# Replacements in a minibinder against an Acidobacteriota glycosyltransferase

Target, a glycosyltransferase from an Acidobacteriota bacterium (possibly a single domain): MCQEAPARATAQDLVHLGAMDWPPNREGVVWFVHEVWPELRRQHPTLEFHLGGRRSQGFGHEVSAPGVVVDGEVDSAEDYLSDHGLMVVPLLAGSGIRVKIVEGMALAKAIVASPVAVEGLGVDAGRHLLVAENAPQWIKAIERCLSDPEFVETLGAEARSFAEQQFSLPQLSRDLENFYTELPKSAI

Starting minibinder, 68 residues: PSPARRRRRLVVVGFQIFTLLAQMPGFSPEERKQAAIDWLKDELKDADEFDEETVEALKEIIKELEAM

The predicted pose of the binder on its target:
């Protein structure tokens, strides 16, 4: 049976963007390639997982697997993320990766991320993005996205709306006086 | 340069400022505002990363913050 979804344009791959010489990011990606990717690739033999970012070419052994494509440092994060399908962020820790999540949300990307990666963003799991922690959860979340293009579009649209309302600079400047006295405990 | 691209850039810049401000819990609102202004002005020093419309939007926001 054909495992490829009907033509959802360029939505038939996974993408991760991040610096691979930063240990939490590297360890999360290595874990994903080792514990999650083999089953996804077995079920979807043409699925690709694209890895972009600084130093991504230097650690090929640990992420070397069928369908894993190391793209190296990219010229534009926006173009790179836009050229690929489902964004995955299997991170154990880190504040810088949250910026990449917000970039993806602003691009209306469907995102699957670890709980650590979304901590403090104020997102609703299942609405703005999917949250997965162990391998079965990651596989289930990704399979849902691969099998339901309308869900992917809705997830991305909700992500963009949330990011524009919560983090846009015009909104921030209007609320700046209130930061000191009305900060939500979970958002700041 | 498209309006959608400008909106996305303003979201990312807004989040970066949000993160900066979250690291200043003992500062007054005026001190936080000035830190945001200073950060934006520093980003504009490398303005060739931004298209002209984004640069203009950032300058307008700096102007608004300075007037507050």
């Amino acid at each position: 049976m054909c495992q490829e979804a009907p033509a959802r344009a360029t939505a038939q791959d996974l993408v991760h963007l991040g610096a691979m010489d930063w240990p939490p990011n590297r360890e999360g990606v290595v874990w994903f390639v080792h514990e999650v990717w083999p089953e996804l690739r077995r079920q979807h033999p043409t699925l690709e997982f694209h890895l972009g970012g600084r130093r991504s070419q230097g650690f090929g052994h640990e992420v070397s697997a069928p369908g894993v494509v190391v793209d190296g440092e990219v010229d534009s994060a926006e173009d790179y993320l836009s050229d690929h399908g489902l964004m995955v962020v299997p991170l154990l820790a880190g504040s810088g990766i949250r910026v990449k999540i917000v970039e993806g949300m602003a691009l209306a990307k469907a995102i699957v991320a670890s709980p650590v990666a979304v901590e403090g963003l104020g997102v609703d799991a299942g609405r703005h993005l999917l949250v997965a922690e162990n391998a079965p959860q990651w596989i289930k979340a990704i399979e849902r996205c691969l099998s339901d293009p309308e869900f992917v579009e809705t997830l991305g649209a909700e992500a963009r709306s949330f990011a524009e309302q919560q983090f846009s600079l015009p909104q921030l400047s209007r609320d700046l006086e209130n930061f000191y006295t009305e900060l939500p405990k979970s958002a700041i | 340069p498209s309006p959608a691209r400008r909106r996305r850039r303003l979201v990312v810049v807004g989040f970066q400022i949000f993160t900066l401000l979250a690291q200043m819990p003992g500062f007054s609102p005026e001190e936080r505002k000035q830190a945001a202004i200073d950060w934006l002005k520093d980003e504009l020093k490398d303005a060739d990363e931004f298209d002209e419309e984004t640069v203009e939007a950032l300058k307008e926001i700096i102007k608004e913050l300075e007037a507050m």

The site was mostly helical. Binder helix 1 lay across a largely nonpolar target surface that included Val102, Ala106, Phe167 and Leu169, with the acidic Glu78 and Glu164 alongside. Binder helix 2 reached target Leu176 and Tyr180, and helix 3 met target Leu169.

All structures and binding outcomes here were computed, not measured. Each candidate was built on the baseline, the best design up to that point, and compared with it. Every replacement was in the binder.

## 1. Valine 11 to isoleucine

For this variant, the predicted strength of binding shrank. Val11, on helix 1, had rested against target Ala106, Ala163, Glu164 and Ser168. The candidate could not be placed reliably, suggesting that an extra methyl group fitted poorly in the starting design.

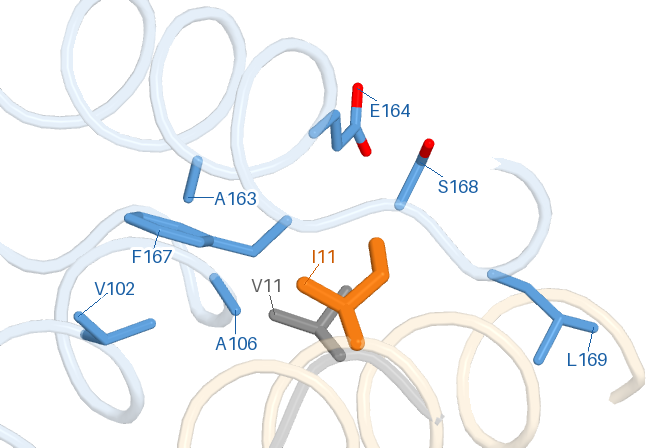
Valine 11 to isoleucine, with the old side chain gray, the new one orange and target residues, including Ala106, Ala163 and Glu164, blue. In every panel, a dashed line is a polar contact in that particular model; the description keeps to bonds found in a majority of the models.

## 2. Arginine 8 to glutamine and proline 29 to serine

What these replacements did to predicted binding was weaken it. Arg8 had formed a salt bridge with target Glu78 and touched Ala106 and Leu107, while binder Pro29 met target Tyr180. No dependable complex emerged, and either the lost charge or the lost proline ring could have been responsible.

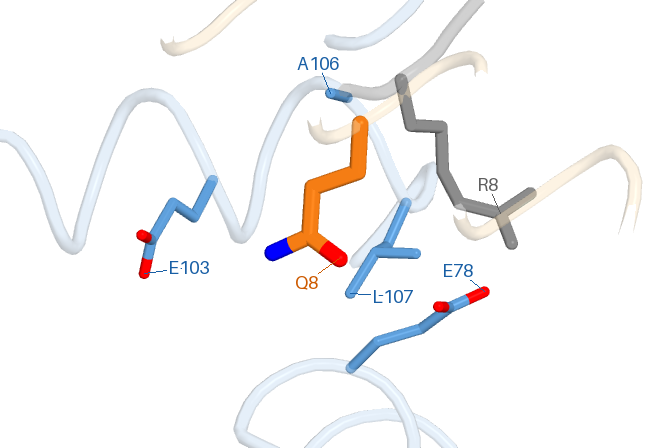
Arginine 8 to glutamine, with target Glu78, Glu103, Ala106 and Leu107.

## 3. Phenylalanine 15 to methionine

This variant's modeled engagement with the target likely faded. Phe15, on helix 1, had sat among target Arg98, Val99, Val102, Leu121 and Phe167. The candidate's placement was uncertain, but a slimmer, flexible methionine may have filled that pocket less well than a ring.

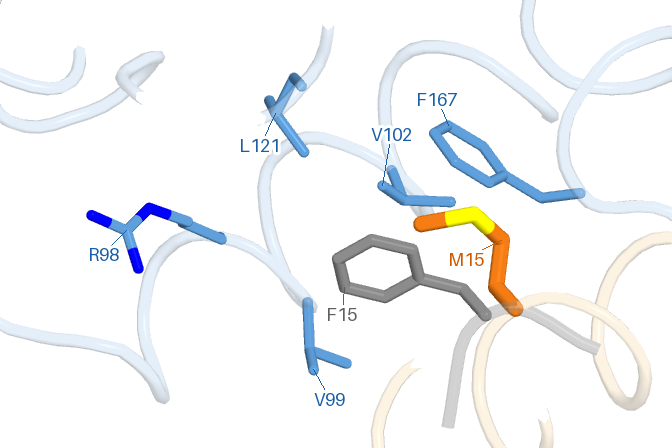
Phenylalanine 15 to methionine, overlaid on the baseline pose, with target Val99, Val102, Leu121 and Phe167.

## 4. Leucine 10 to lysine

This variant's predicted affinity probably rose far above the baseline. Leu10, on helix 1, had touched target Leu169 and Pro170 and shared a backbone hydrogen bond with Leu169. Lys10 only grazed target Phe167, but binder Arg9 gained a salt bridge to target Glu78.

Lysine's own contact did not explain the gain. The helix may have settled more favorably, or the added positive charge may have suited a site edged with acids. Lys10 was carried forward.

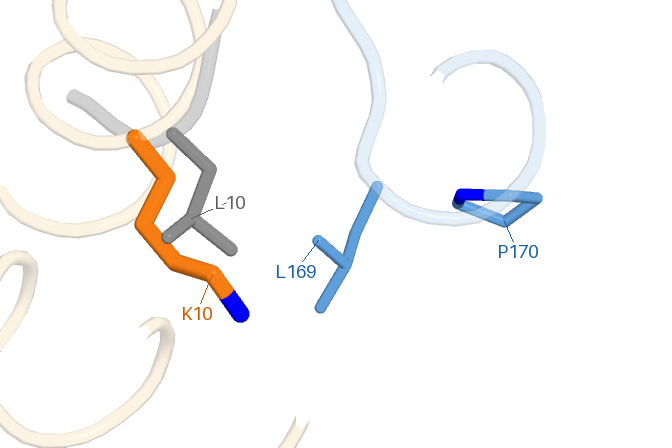
Leucine 10 to lysine, with target Leu169 and Pro170.

## 5. Glutamate 30 to leucine

The computed binding call was essentially no change. Neither side chain at this helix 2 position kept in touch with the target, which may explain the tolerance. Binder Arg8 added packing against target Glu78, as did binder Val11 against target Ala106, but the replacement was not kept.

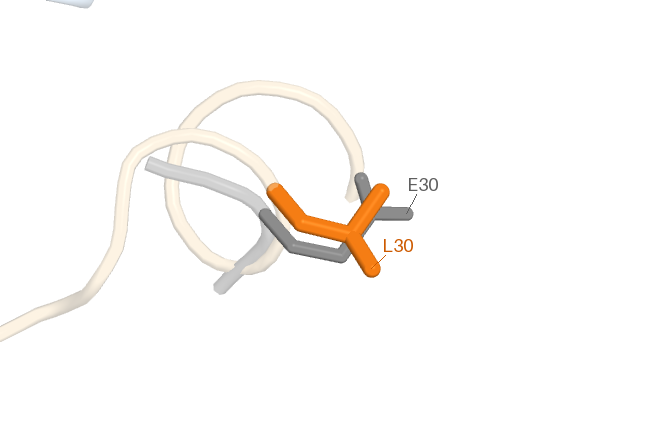
Glutamate 30 to leucine, with no target residue near enough to draw.

## 6. Methionine 24 to glutamate and phenylalanine 27 to tyrosine

The sequence containing both was predicted to bind far more loosely. Neither loop residue had made lasting target contact, and the candidate found no clear placement, so contacts offered no explanation. Greater polarity may have unsettled the turn between binder helices 1 and 2.

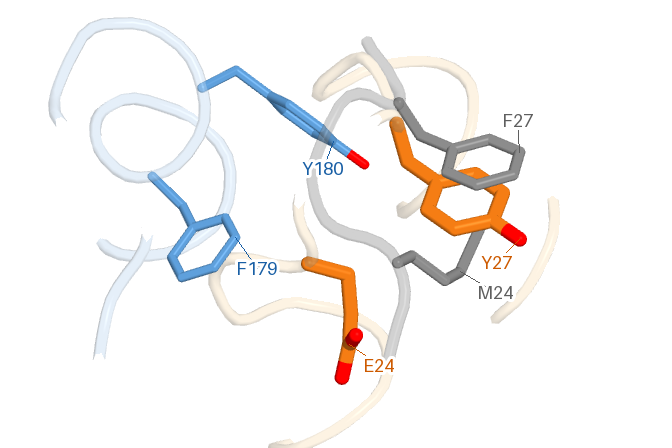
Methionine 24 to glutamate and phenylalanine 27 to tyrosine, overlaid on the baseline pose, with target Phe179 and Tyr180.

## 7. Arginine 32 to alanine

The expected strength of binding shrank sharply. In the baseline, Arg32 on helix 2 lay against target Phe179 and Tyr180. The candidate gave no trustworthy complex, plausibly because alanine was too short to reach those rings.

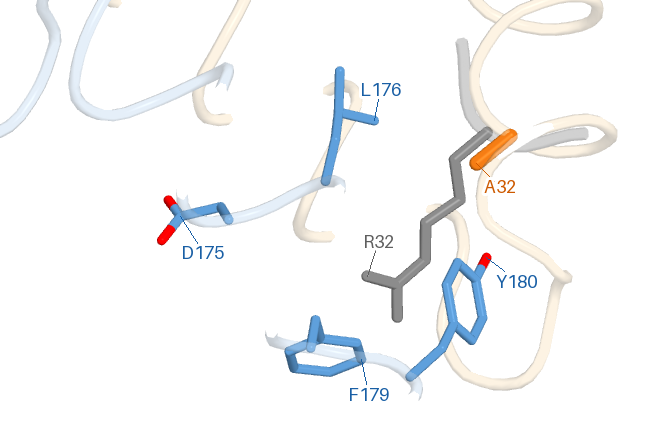
Arginine 32 to alanine, overlaid on the baseline pose, with target Leu176, Phe179 and Tyr180.

## 8. Isoleucine 61 to valine and glutamate 64 to tyrosine

What this pair did to modeled binding was weaken it greatly. Both original helix 3 residues had touched target Leu169, and the new arrangement was unresolved. Shorter valine may have left a gap, or bulky tyrosine may have crowded that leucine; neither was tried alone.

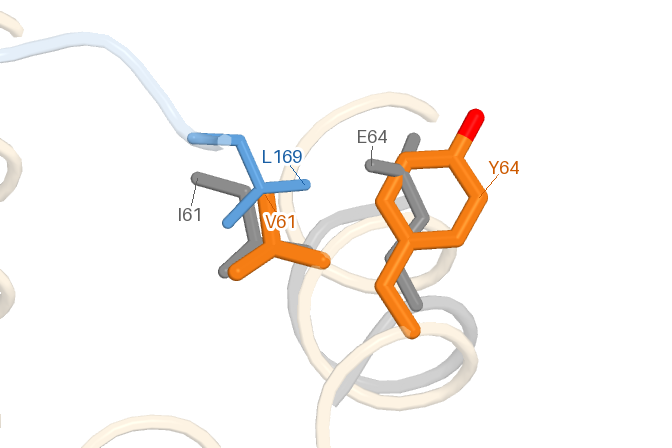
Isoleucine 61 to valine and glutamate 64 to tyrosine, overlaid on the baseline pose, with target Leu169.

## 9. Serine 28 to tryptophan

Predicted engagement likely faded steeply. Ser28 had no consistent target partner and the candidate lacked a reliable position, leaving the loss unexplained by contacts. Serine just before a helix often caps it, a role tryptophan would fill poorly.

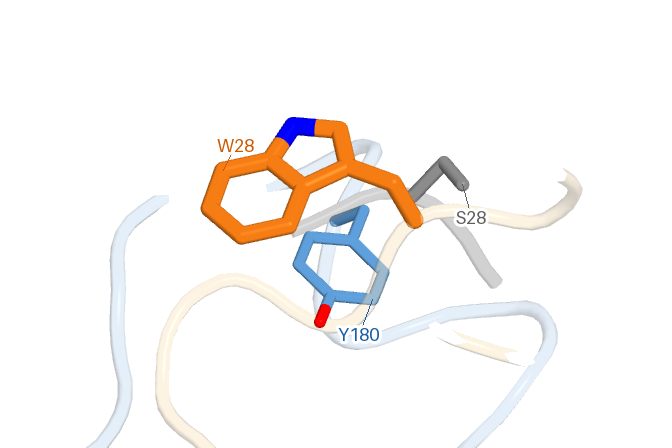
Serine 28 to tryptophan, overlaid on the baseline pose, with target Tyr180.

## 10. Valine 11 to leucine

This variant's computed affinity probably sank below the baseline. Leu11 kept valine's contacts with target Ala163 and Glu164 but exchanged Phe167 for Ser168. Branching farther from the backbone may have cost it useful packing on the aromatic ring.

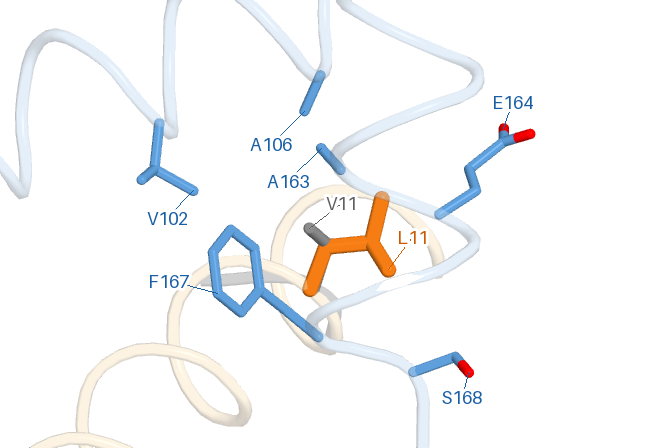
Valine 11 to leucine, with target Ala163, Glu164, Phe167 and Ser168.

## 11. Phenylalanine 18 to leucine

The predicted binding call was a loss. Phe18, on helix 1, had only brushed target Phe167 and Asp175. Leu18 lay against both and against target Leu172, while binder Arg8 added packing on target Glu78. The added contact did not help, perhaps because it pressed a nonpolar group against a charged aspartate.

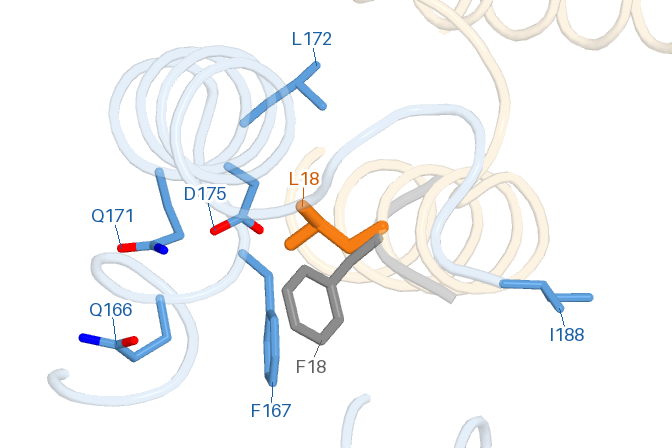
Phenylalanine 18 to leucine, with target Phe167, Leu172 and Asp175.

## 12. Arginine 8 to valine and methionine 24 to phenylalanine

This sequence was modeled as binding much more loosely. Valine could not reproduce Arg8's salt bridge to target Glu78 and had less reach toward Ala106 and Leu107. Binder Met24 had no regular target contact. No convincing complex formed, and the two replacements' effects could not be separated.

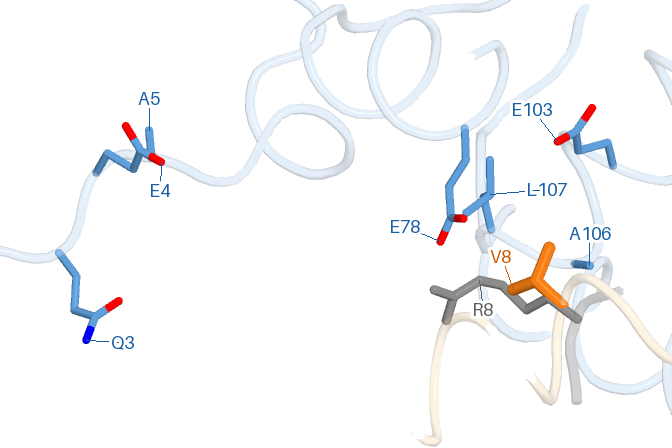
Arginine 8 to valine, with target Glu78, Glu103, Ala106 and Leu107.

## 13. Phenylalanine 18 to arginine

For this variant, the predicted strength of binding grew. Where phenylalanine had made glancing contact, Arg18 rested on target Phe167 and formed a salt bridge with Asp175. Binder Arg32 also gained a hydrogen bond to the backbone of target Leu176, and binder Arg8 gained packing on target Glu78.

Unlike leucine, arginine offered both a hydrocarbon stretch for the ring and a positive tip for the acid, which probably accounted for the difference. Arg18 joined Lys10 in the baseline.

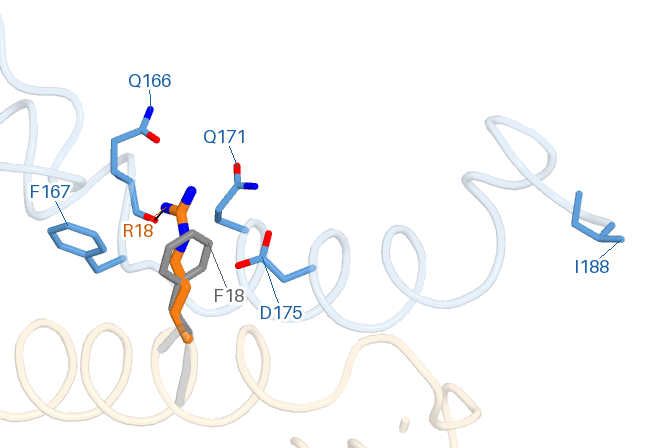
Phenylalanine 18 to arginine, with target Gln166, Phe167 and Asp175.

## 14. Valine 11 to isoleucine and glycine 14 to leucine

What these replacements did to predicted binding was strengthen it. Gly14, on helix 1, had scarcely reached target Phe167, whereas Leu14 nestled against Phe167, Ser168, Leu169 and Leu172. Binder Ile11 retained target Ala163, Glu164 and Phe167 and added Ala106. Binder Ile61 lost touch with target Leu169.

Leucine plausibly filled a nonpolar space that glycine had left empty. Isoleucine alone had fared worse, but on a different baseline, so the credit could not be assigned to either. Both were carried forward.

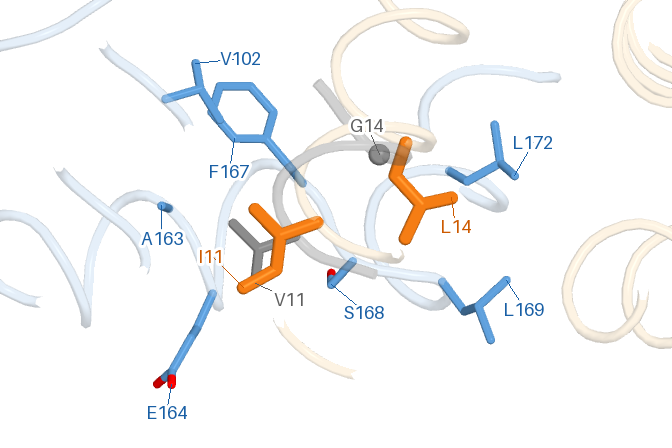
Valine 11 to isoleucine and glycine 14 to leucine, with target Ala163, Phe167, Leu169 and Leu172.

## 15. Leucine 40 to isoleucine

This variant's modeled engagement likely faded. Neither residue held a target contact, yet the binder shifted, perhaps because branching near the backbone disturbed helix 2. Binder Leu14 lost target Leu172, binder Arg18 traded packing on target Phe179 for Asp175, and binder Pro29 moved from target Glu177 to Phe179 and Glu182.

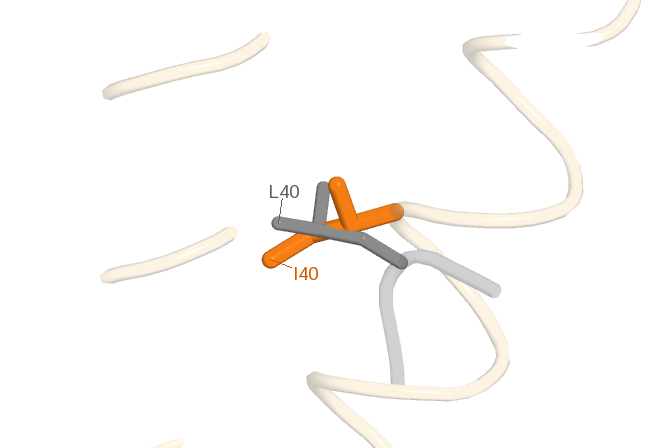
Leucine 40 to isoleucine, with no target residue near enough to draw.

## 16. Lysine 10 to methionine

Expected affinity probably sank far below the baseline. Lys10 by now lay against target Leu169, while the methionine candidate could not be positioned with certainty. Together with the earlier leucine, this suggested that position 10 favored a charged tip over a purely nonpolar chain.

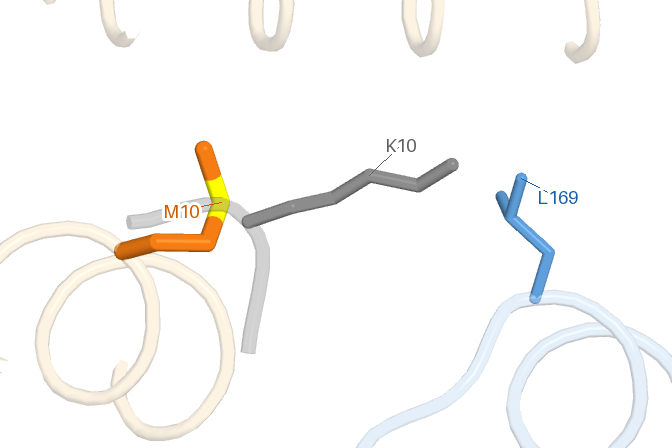
Lysine 10 to methionine, overlaid on the baseline pose, with target Leu169.

## 17. Lysine 10 to methionine and tryptophan 39 to phenylalanine

The computed binding call was a large loss. Met10 still touched target Leu169, and position 39 on helix 2 had no stable target contact before or after. The binder shifted, separating its Leu14, Arg18 and Leu21 from target Leu172, Phe179 and Leu176, respectively.

Binder Arg18 gained a hydrogen bond to the backbone of target Gln166, and binder Pro29 reached target Phe179 and Glu182, without making up the loss. Methionine alone had already caused a steep predicted drop, so phenylalanine's share was unclear.

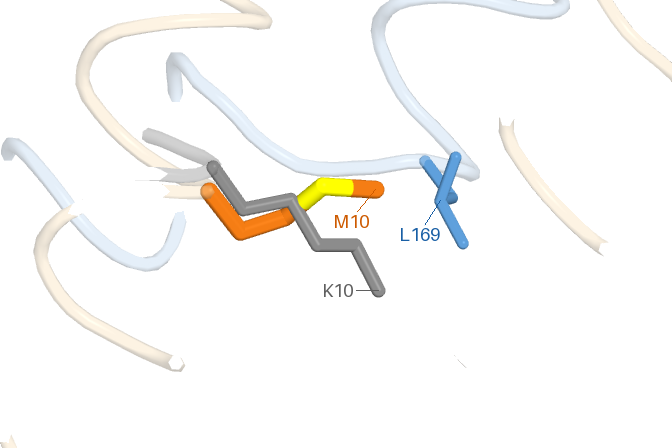
Lysine 10 to methionine, with target Leu169.

## The final design

Candidate 14 was the best overall and was predicted to bind far better than the start. It carried lysine 10, isoleucine 11, leucine 14 and arginine 18, all on helix 1.

Final sequence: PSPARRRRRKIVVLFQIRTLLAQMPGFSPEERKQAAIDWLKDELKDADEFDEETVEALKEIIKELEAM

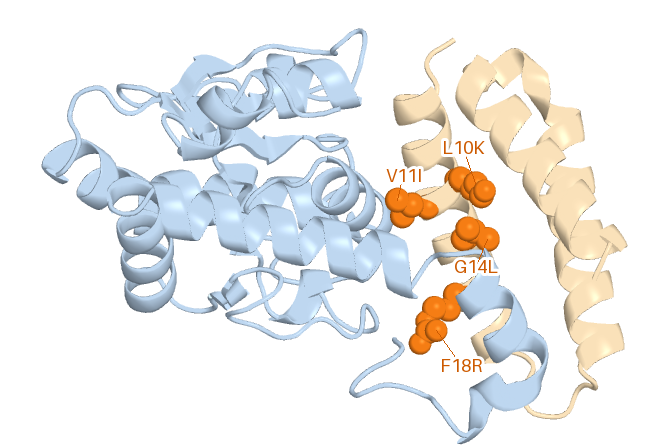
The final complex, with the target pale blue, the binder pale orange and side chains that differ from the start as orange spheres.

## What the target wanted

The predictions favored a binder helix with a nonpolar center. Ile11, Leu14 and the aromatic Phe15 gathered around target Phe167, and binder Ile17 and Leu21 continued the packing onto target Leu172 and Leu176. Positive side chains flanked this center: binder Arg5, Arg8 and Arg9 paired with target Glu78, binder Arg18 paired with target Asp175, and lysine outperformed leucine and methionine at position 10. On helix 2, the long Arg32 supported the interface at target Leu176 and Tyr180.

The predictions disfavored leucine at binder positions 11 and 18, methionine at 15 and alanine at 32. Removing Arg8 or altering the helix 3 contacts also fared poorly, though these were tried only in paired replacements. Positions without target contacts needed care too: position 30 tolerated leucine, but changes in the loop between helices 1 and 2 and at Leu40 lowered predicted binding.